Fitting a small binder to the resolvase RuvX

The surface covered by this binder is a stretch of beta strands flanked by helices and loops, with a mix of nonpolar and charged side chains. It belongs to the Holliday junction resolvase RuvX from a Bacillota bacterium. All structures and binding effects here are computed, not measured.

Target sequence: MDRERAHDGEERHAPFPPGAVIAVDPGRDKCGIAVVRADGTVIAKAIVARQEAVDRVMELARAHAVSVVVLGDRTGSGALAREIQELGGRAAGGAVRVVFVDEHESSMEGRRRYLEDHPLRGLGRLVPVSLRTPGEPFDDYVAVVLAERFFHSVEK

Starting binder, 67 residues: QNPNYSPDMRLALVAARNLAKMAKKHGMTAEEFRDLYGTIIPGYDLSPEERRDLDAEFERLVREFEQ

Backbone model:
Amino acid sequence: MDRERAHDGEERHAPFPPGAVIAVDPGRDKCGIAVVRADGTVIAKAIVARQEAVDRVMELARAHAVSVVVLGDRTGSGALAREIQELGGRAAGGAVRVVFVDEHESSMEGRRRYLEDHPLRGLGRLVPVSLRTPGEPFDDYVAVVLAERFFHSVEK
Amino acid sequence: QNPNYSPDMRLALVAARNLAKMAKKHGMTAEEFRDLYGTIIPGYDLSPEERRDLDAEFERLVREFEQ
Repeated sequence: MDRERAHDGEERHAPFPPGAVIAVDPGRDKCGIAVVRADGTVIAKAIVARQEAVDRVMELARAHAVSVVVLGDRTGSGALAREIQELGGRAAGGAVRVVFVDEHESSMEGRRRYLEDHPLRGLGRLVPVSLRTPGEPFDDYVAVVLAERFFHSVEK
Repeated sequence: QNPNYSPDMRLALVAARNLAKMAKKHGMTAEEFRDLYGTIIPGYDLSPEERRDLDAEFERLVREFEQ
């Protein structure tokens, strides 16, 4: 019978699925990042320059005691995964667990969520969402969508 | 499969299967697929038995990919 043992900390008792993840929407110039709990709570979200993404991920991992990184499965995500495992992990003092998730139509869903959080005022409320364009980047909302897809995929 | 798998092993199986889907989606070579597997899986805390089982599942995924 496999027996659990506390060895150097309580993190070894973390459940499956994980209680929270850091999700990254990797872009060429910018990355959206979100820290999301399994219950759907968004603890933090941000947009950072691509060259800052690894440091920011590791900072959030430490700050929120999260060790699972969810990456969208676009072409550039493999390079980011390498950077997280090889270059970033040494500063945090611990390994992170990387998992990819499907990002199909995640930009459309992220756009929709951004617009819901940034409603127009006055008569502008009459403009259909399909005709609106976000006034700023929404990569952080896409990262939230990726986290939700991960949790949905492992929930059942 | 094995009900005694650790939380990390359960997550690692998801990660390996999702990596296979990504590799196929982007037309990665088997070498690229194996290389990325070798990059991400060491982050998981697995027993020797769990590692053997995961590697066996990974080799199944590679065979499917090469067909």

Each step makes substitutions in the parent, the best binder so far. Target residues are marked as such, and all others are the binder's.

Q: What happens to binding with Ala15Ile and Ile40His?

A: It likely falls sharply. In the parent, Ala15 in helix 1 rests on target Val99, and Ile40 in helix 2 on target Val98. The variant cannot be placed reliably. Crowding at 15 or polarity at 40 could spoil the fit against this nonpolar stretch.

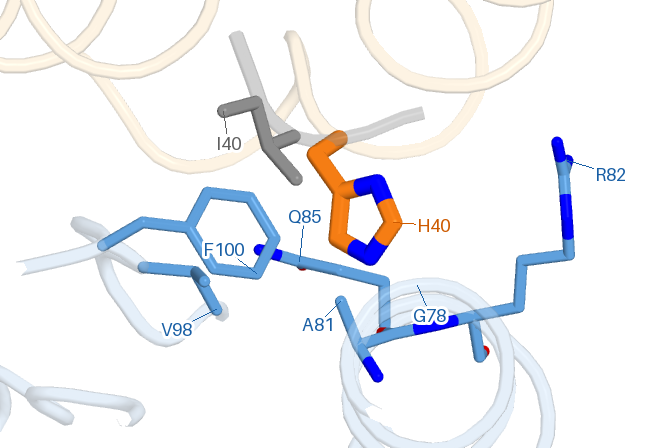
Ile40His overlaid on the parent's pose near target Val98 and Phe100, with the old side chain gray, the new orange and target residues blue. Throughout, dashed lines are the polar contacts of just the one model drawn; the text counts only contacts that most of the models share.

Q: Would Pro7Phe with Asn18His loosen the binder's grip?

A: Yes, the predicted grip is far weaker. In helix 1, Phe7 keeps proline's contacts with target Pro15 and Phe16 and adds others. His18 retains the hydrogen bond to target Phe100's backbone and adds one to target Ser153. However, the binder shifts and Thr39 leaves target Gln85, so local gains may cost overall fit.

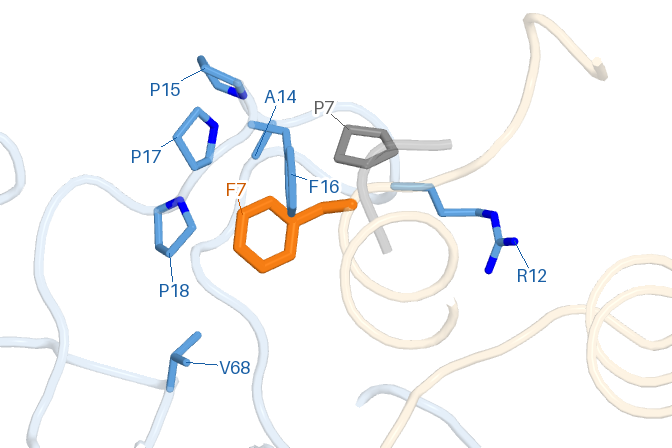
Pro7Phe near target Ala14, Pro15 and Phe16.

Q: Is complex formation favoured or disfavoured by Leu36Ile with Tyr44Gln?

A: Strongly disfavoured, by prediction. Leu36 in helix 2 lies against target Gly78 and Phe100, whereas isoleucine only grazes the surface. In the loop, Gln44 loses tyrosine's packing against target Arg97 and its hydrogen bond to target Val98's backbone. Either change could be responsible.

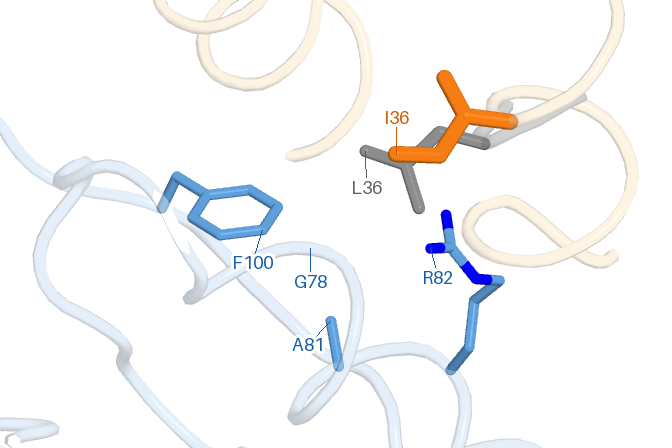
Leu36Ile near target Gly78, Arg82 and Phe100.

Q: Is it true that Gly43Met with Tyr44Trp leaves binding unaffected?

A: No, predicted binding drops. Gly43, ending helix 2, brushes the target, but methionine finds no lasting contact. Trp44 still meets target Arg97, without tyrosine's hydrogen bond. The extra bulk seems to buy nothing.

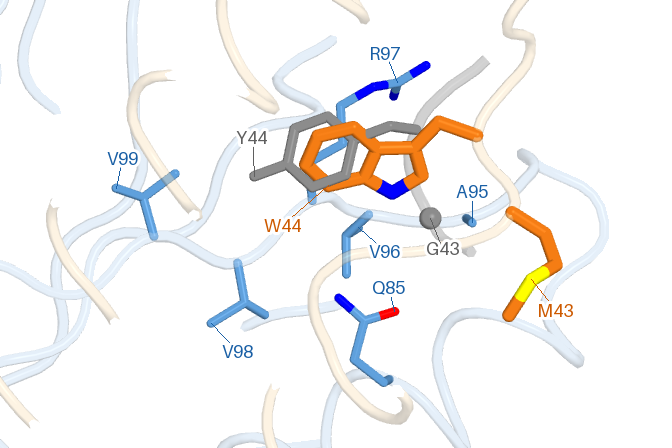
Gly43Met and Tyr44Trp near target Gln85, Arg97 and Val98.

Q: Should Lys21Arg with Tyr44Phe bind worse than the parent?

A: No, it is expected to bind better, and becomes the parent. Position 21 in helix 1 has no stable contact before or after. Phe44 keeps a ring against target Arg97, suggesting that tyrosine's hydroxyl is dispensable. The contacts do not explain the gain or show which substitution supplies it.

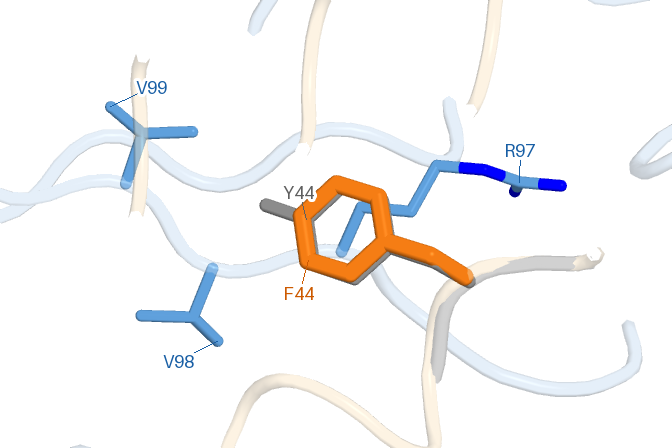
Tyr44Phe near target Arg97, Val98 and Val99.

Q: What happens to binding with Leu19Phe and Thr39Asn?

A: It likely drops steeply. Position 19 in helix 1 touches target Phe100 either way. Thr39 in helix 2 lies against target Arg82 and Gln85 and hydrogen-bonds to the former, while asparagine keeps only the arginine packing. That loss or the larger ring may be to blame.

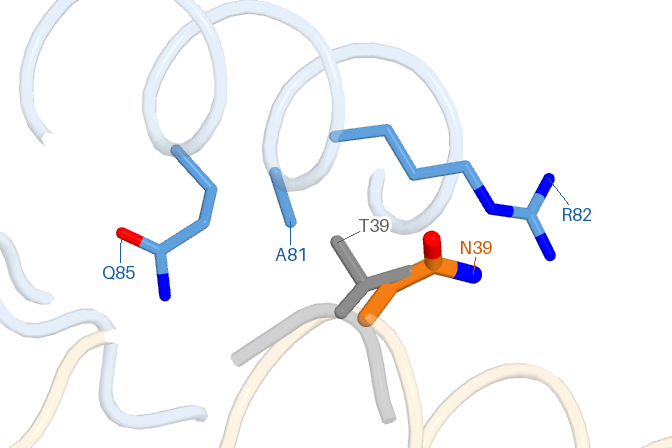
Thr39Asn near target Arg82 and Gln85.

Q: Would the binder lose grip with Asp8Glu and Arg10Trp?

A: No, its modelled grip stays about the same, and the parent stands. Early in helix 1, Glu8 preserves the salt bridge to target Arg97, and Trp10 takes arginine's place against target Phe16. A few added contacts bring no clear benefit.

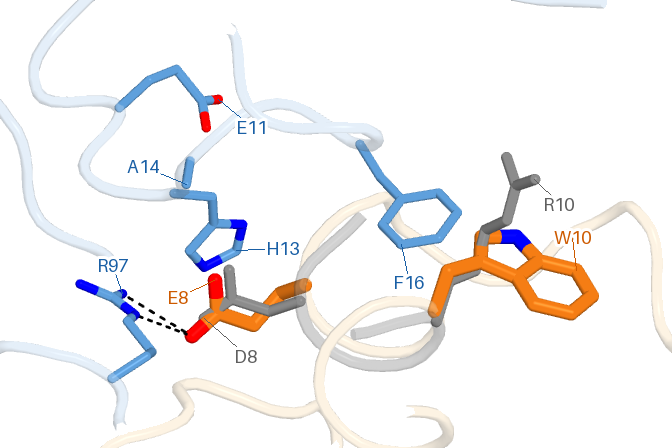
Asp8Glu and Arg10Trp near target His13, Phe16 and Arg97.

Q: Do Asp8Trp and Asp45Trp favour or disfavour the complex?

A: They are predicted to disfavour it heavily. Asp8 pairs with target Arg97, which loop residue Asp45 skims. With no dependable pose for the variant, we can only suspect that two bulky rings are poor replacements for acids beside a positive charge.

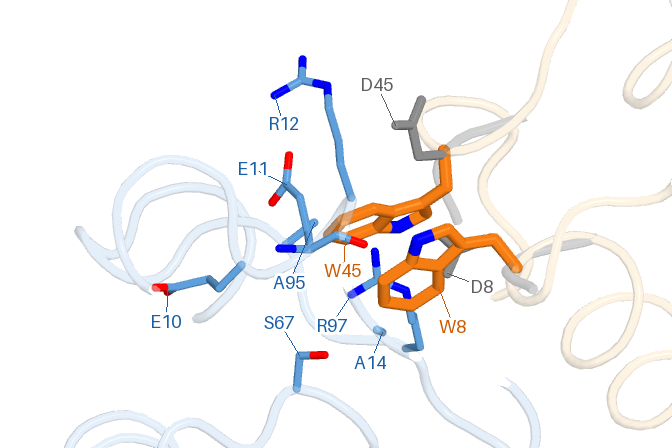
Asp8Trp and Asp45Trp overlaid on the parent's pose near target Arg12 and Arg97.

Q: Would Thr39Ile leave binding unaffected?

A: No, predicted binding rises, and this variant becomes the parent. Isoleucine gives up the hydrogen bond to target Arg82 but still nestles against that residue and target Gln85. Branched like threonine but nonpolar, it probably suits the hydrocarbon stems of these long side chains.

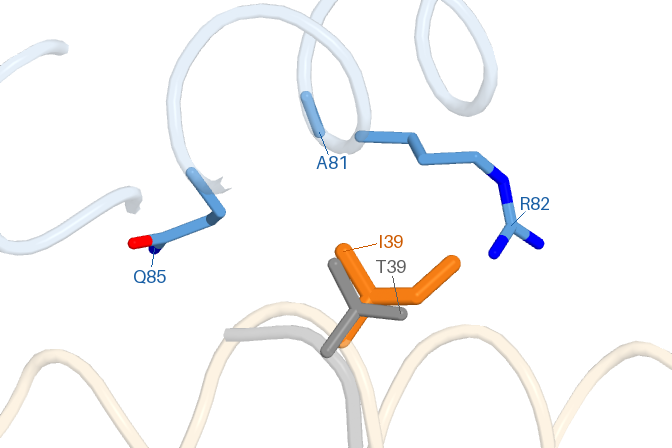
Thr39Ile near target Ala81, Arg82 and Gln85.

Q: Should we expect weaker binding from Leu11Arg with Lys25Met?

A: Yes, the prediction is far weaker, with no reliable placement. In helix 1, Leu11 sits among target Phe16, Val68, Arg97, Val99 and Phe150, while Lys25 forms salt bridges with target Asp73, Asp102 and Glu103. The pair puts charge into a greasy site and removes it from beside an acidic one.

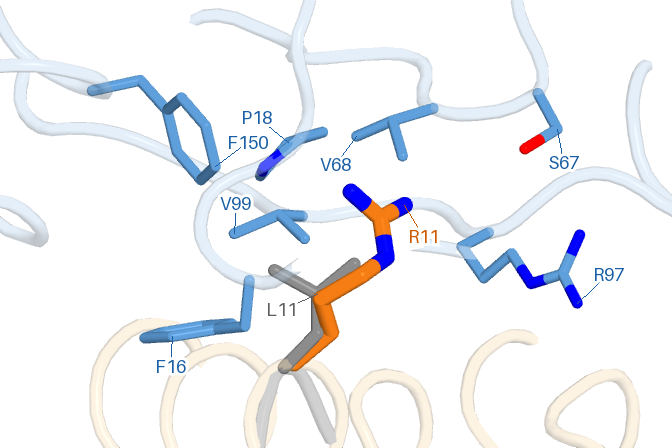
Leu11Arg overlaid on the parent's pose near target Phe16, Val99 and Phe150.

Q: What happens to binding in the Met22Glu variant?

A: It likely goes far down. Met22 in helix 1 spans target Asp73 and Phe100, but glutamate touches only the aspartate. Losing contact with the ring and bringing like charges together are plausible causes.

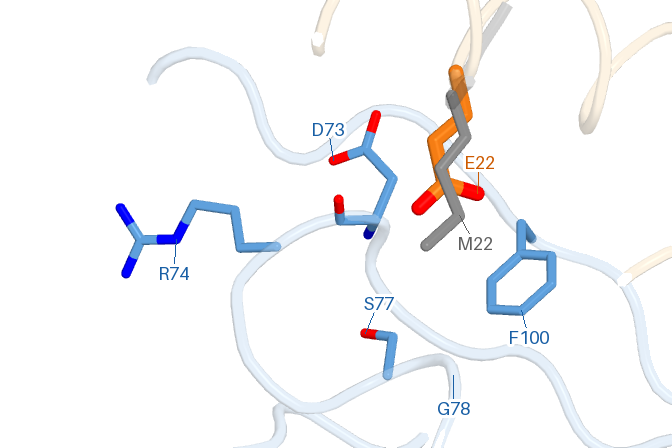
Met22Glu near target Asp73 and Phe100.

Q: Would Leu11Arg alone loosen the grip?

A: Yes, the predicted grip loosens greatly, again without a trustworthy pose. This substitution is damaging even with Lys25 intact, probably because leucine's largely nonpolar pocket, bordered by target Arg97, resists a positive charge.

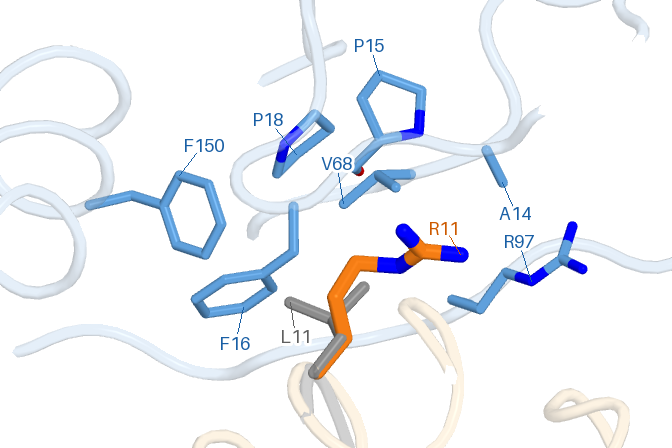
Leu11Arg overlaid on the parent's pose near target Val68, Arg97 and Phe150.

Q: Is the complex favoured or disfavoured by Arg21Lys with Ile39Ser?

A: Disfavoured, as modelled. Position 21 still makes no lasting contact, while Ser39 keeps target Arg82 but loses target Gln85. Reduced packing is a reasonable explanation, though the reversal at 21 may contribute.

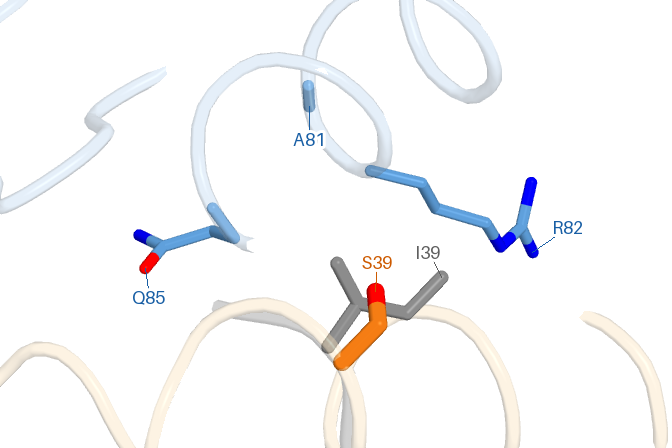
Ile39Ser near target Arg82 and Gln85.

Q: Is it true that Ile39Phe makes no difference to binding?

A: No, binding is predicted to drop. The ring also keeps target Arg82 and loses target Gln85. Shape appears to matter here as well as nonpolar character.

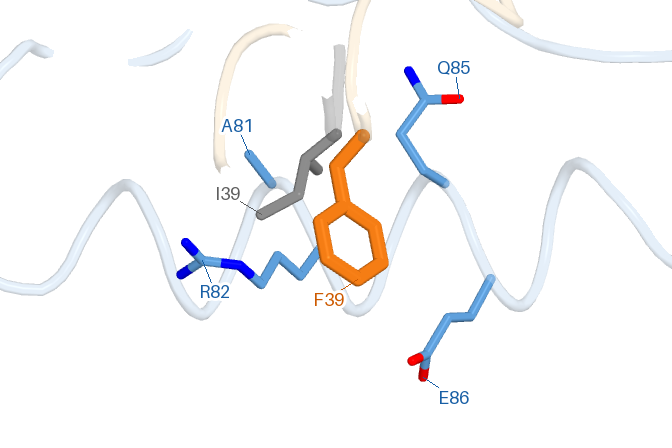
Ile39Phe near target Arg82, Gln85 and Glu86.

Q: Should His26Asn with Ile39Trp bind worse than the parent?

A: Yes, it is expected to. In helix 1, Asn26 preserves histidine's contacts with target Asp73 and Arg74 and adds hydrogen bonds to target Thr75. Trp39 stays on target Arg82 but trades target Gln85 for Glu86. This echoes Phe39, although the two substitutions cannot be separated.

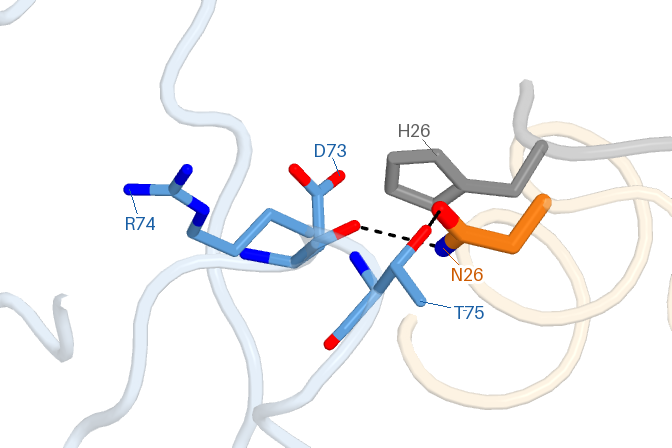
His26Asn near target Asp73, Arg74 and Thr75.

Q: What does Leu36Ala do to binding?

A: It likely weakens it. Leucine reaches target Gly78, whereas alanine seems too short to cover the space that glycine leaves. Lys25 and His26 also lose some contacts.

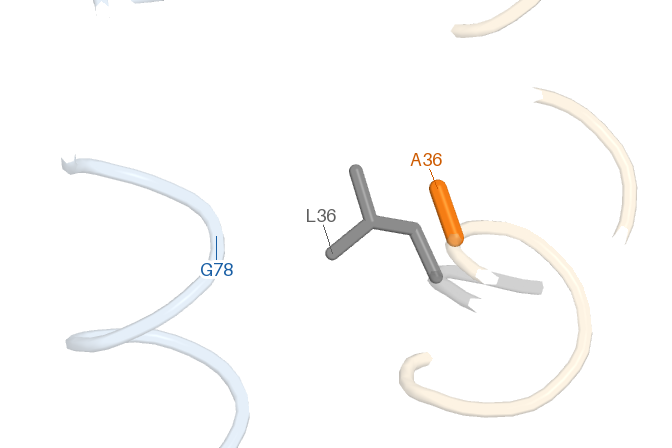
Leu36Ala near target Gly78.

Q: Would Asn18Lys with Asp45Phe cost the binder its grip?

A: Yes, a large loss is predicted, and the binder's position becomes uncertain. Lysine removes the Asn18 amide that bonds to target Phe100's backbone, and Phe45 removes an acid near target Arg97. Either could matter.

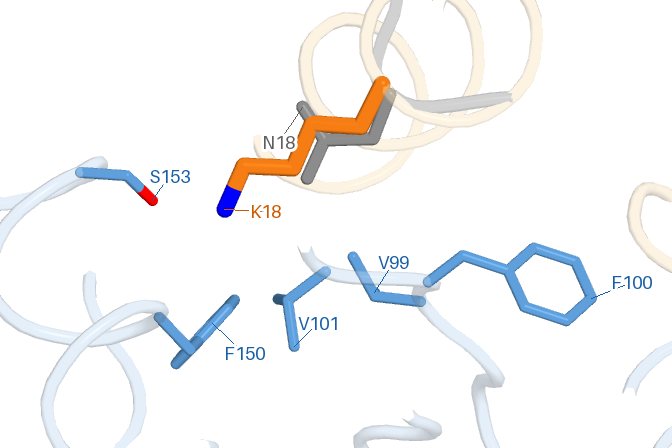
Asn18Lys overlaid on the parent's pose near target Val99, Phe100 and Val101.

Q: Do Leu11Met and Asn18Leu favour or disfavour complex formation?

A: They strongly disfavour it in the prediction, and no convincing pose emerges. Methionine may fit the pocket by target Phe16 and Phe150 less well, and a leucine side chain cannot reproduce Asn18's hydrogen bond.

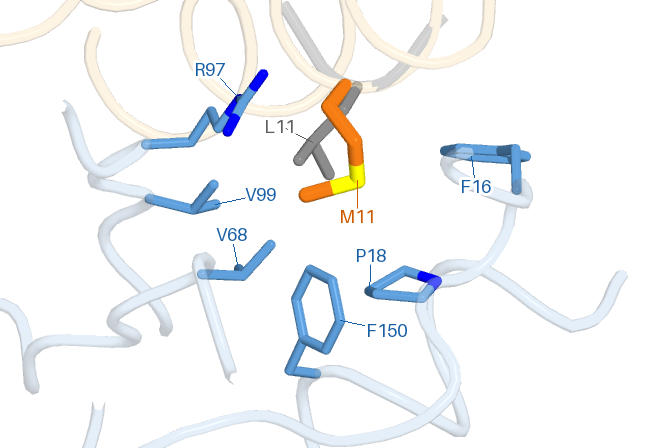
Leu11Met overlaid on the parent's pose near target Phe16, Val68 and Phe150.

Q: Should Asp35Ala with Gly43Asn bind worse than the parent?

A: Yes, it is predicted to bind much worse. Position 35 in helix 2 has no stable contact in either design. Where glycine only skims the surface, Asn43 hydrogen-bonds to target Gln85 and the backbone of target Val96. These contacts do not explain the loss.

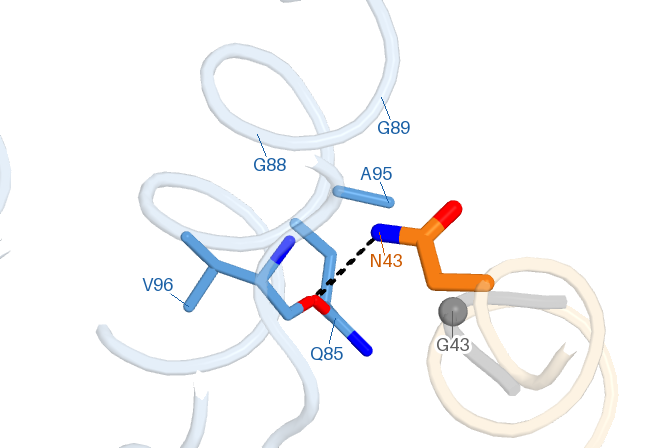
Gly43Asn near target Gln85, Ala95 and Val96.

The best design carries Lys21Arg, Thr39Ile and Tyr44Phe. It is predicted to bind far better than the start, with a confidently modelled interface.

Final sequence: QNPNYSPDMRLALVAARNLARMAKKHGMTAEEFRDLYGIIIPGFDLSPEERRDLDAEFERLVREFEQ

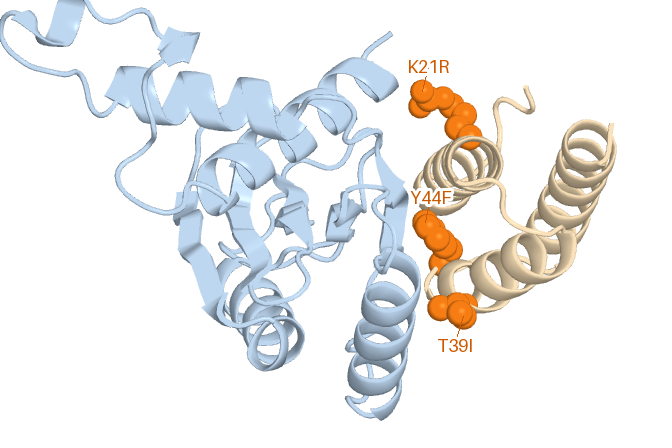
The final complex, with the target pale blue, the binder pale orange and the side chains changed by Lys21Arg, Thr39Ile and Tyr44Phe as orange spheres.

For this target, the predictions favour a nonpolar centre: Leu11 in the pocket by target Phe16 and Phe150, Met22 on target Phe100, and Leu36 over target Gly78. The clearest gain is a medium-sized, branched, nonpolar residue at 39, where isoleucine meets both target Arg82 and Gln85. Ala15, Leu19, Ile40 and Phe44 complete the packing along the strands. Polar anchors surround it, with an acid at 8 facing target Arg97, Asn18 bonding to the target backbone, and Lys25 facing the acidic loops. Evidence for these last two groups comes only from paired substitutions.

The predictions argue against arginine at 11, glutamate at 22, a short side chain at 36 and aromatic rings at 39, and more tentatively against replacing Gly43. Extra hydrogen bonds or bulk do not by themselves mean better predicted binding.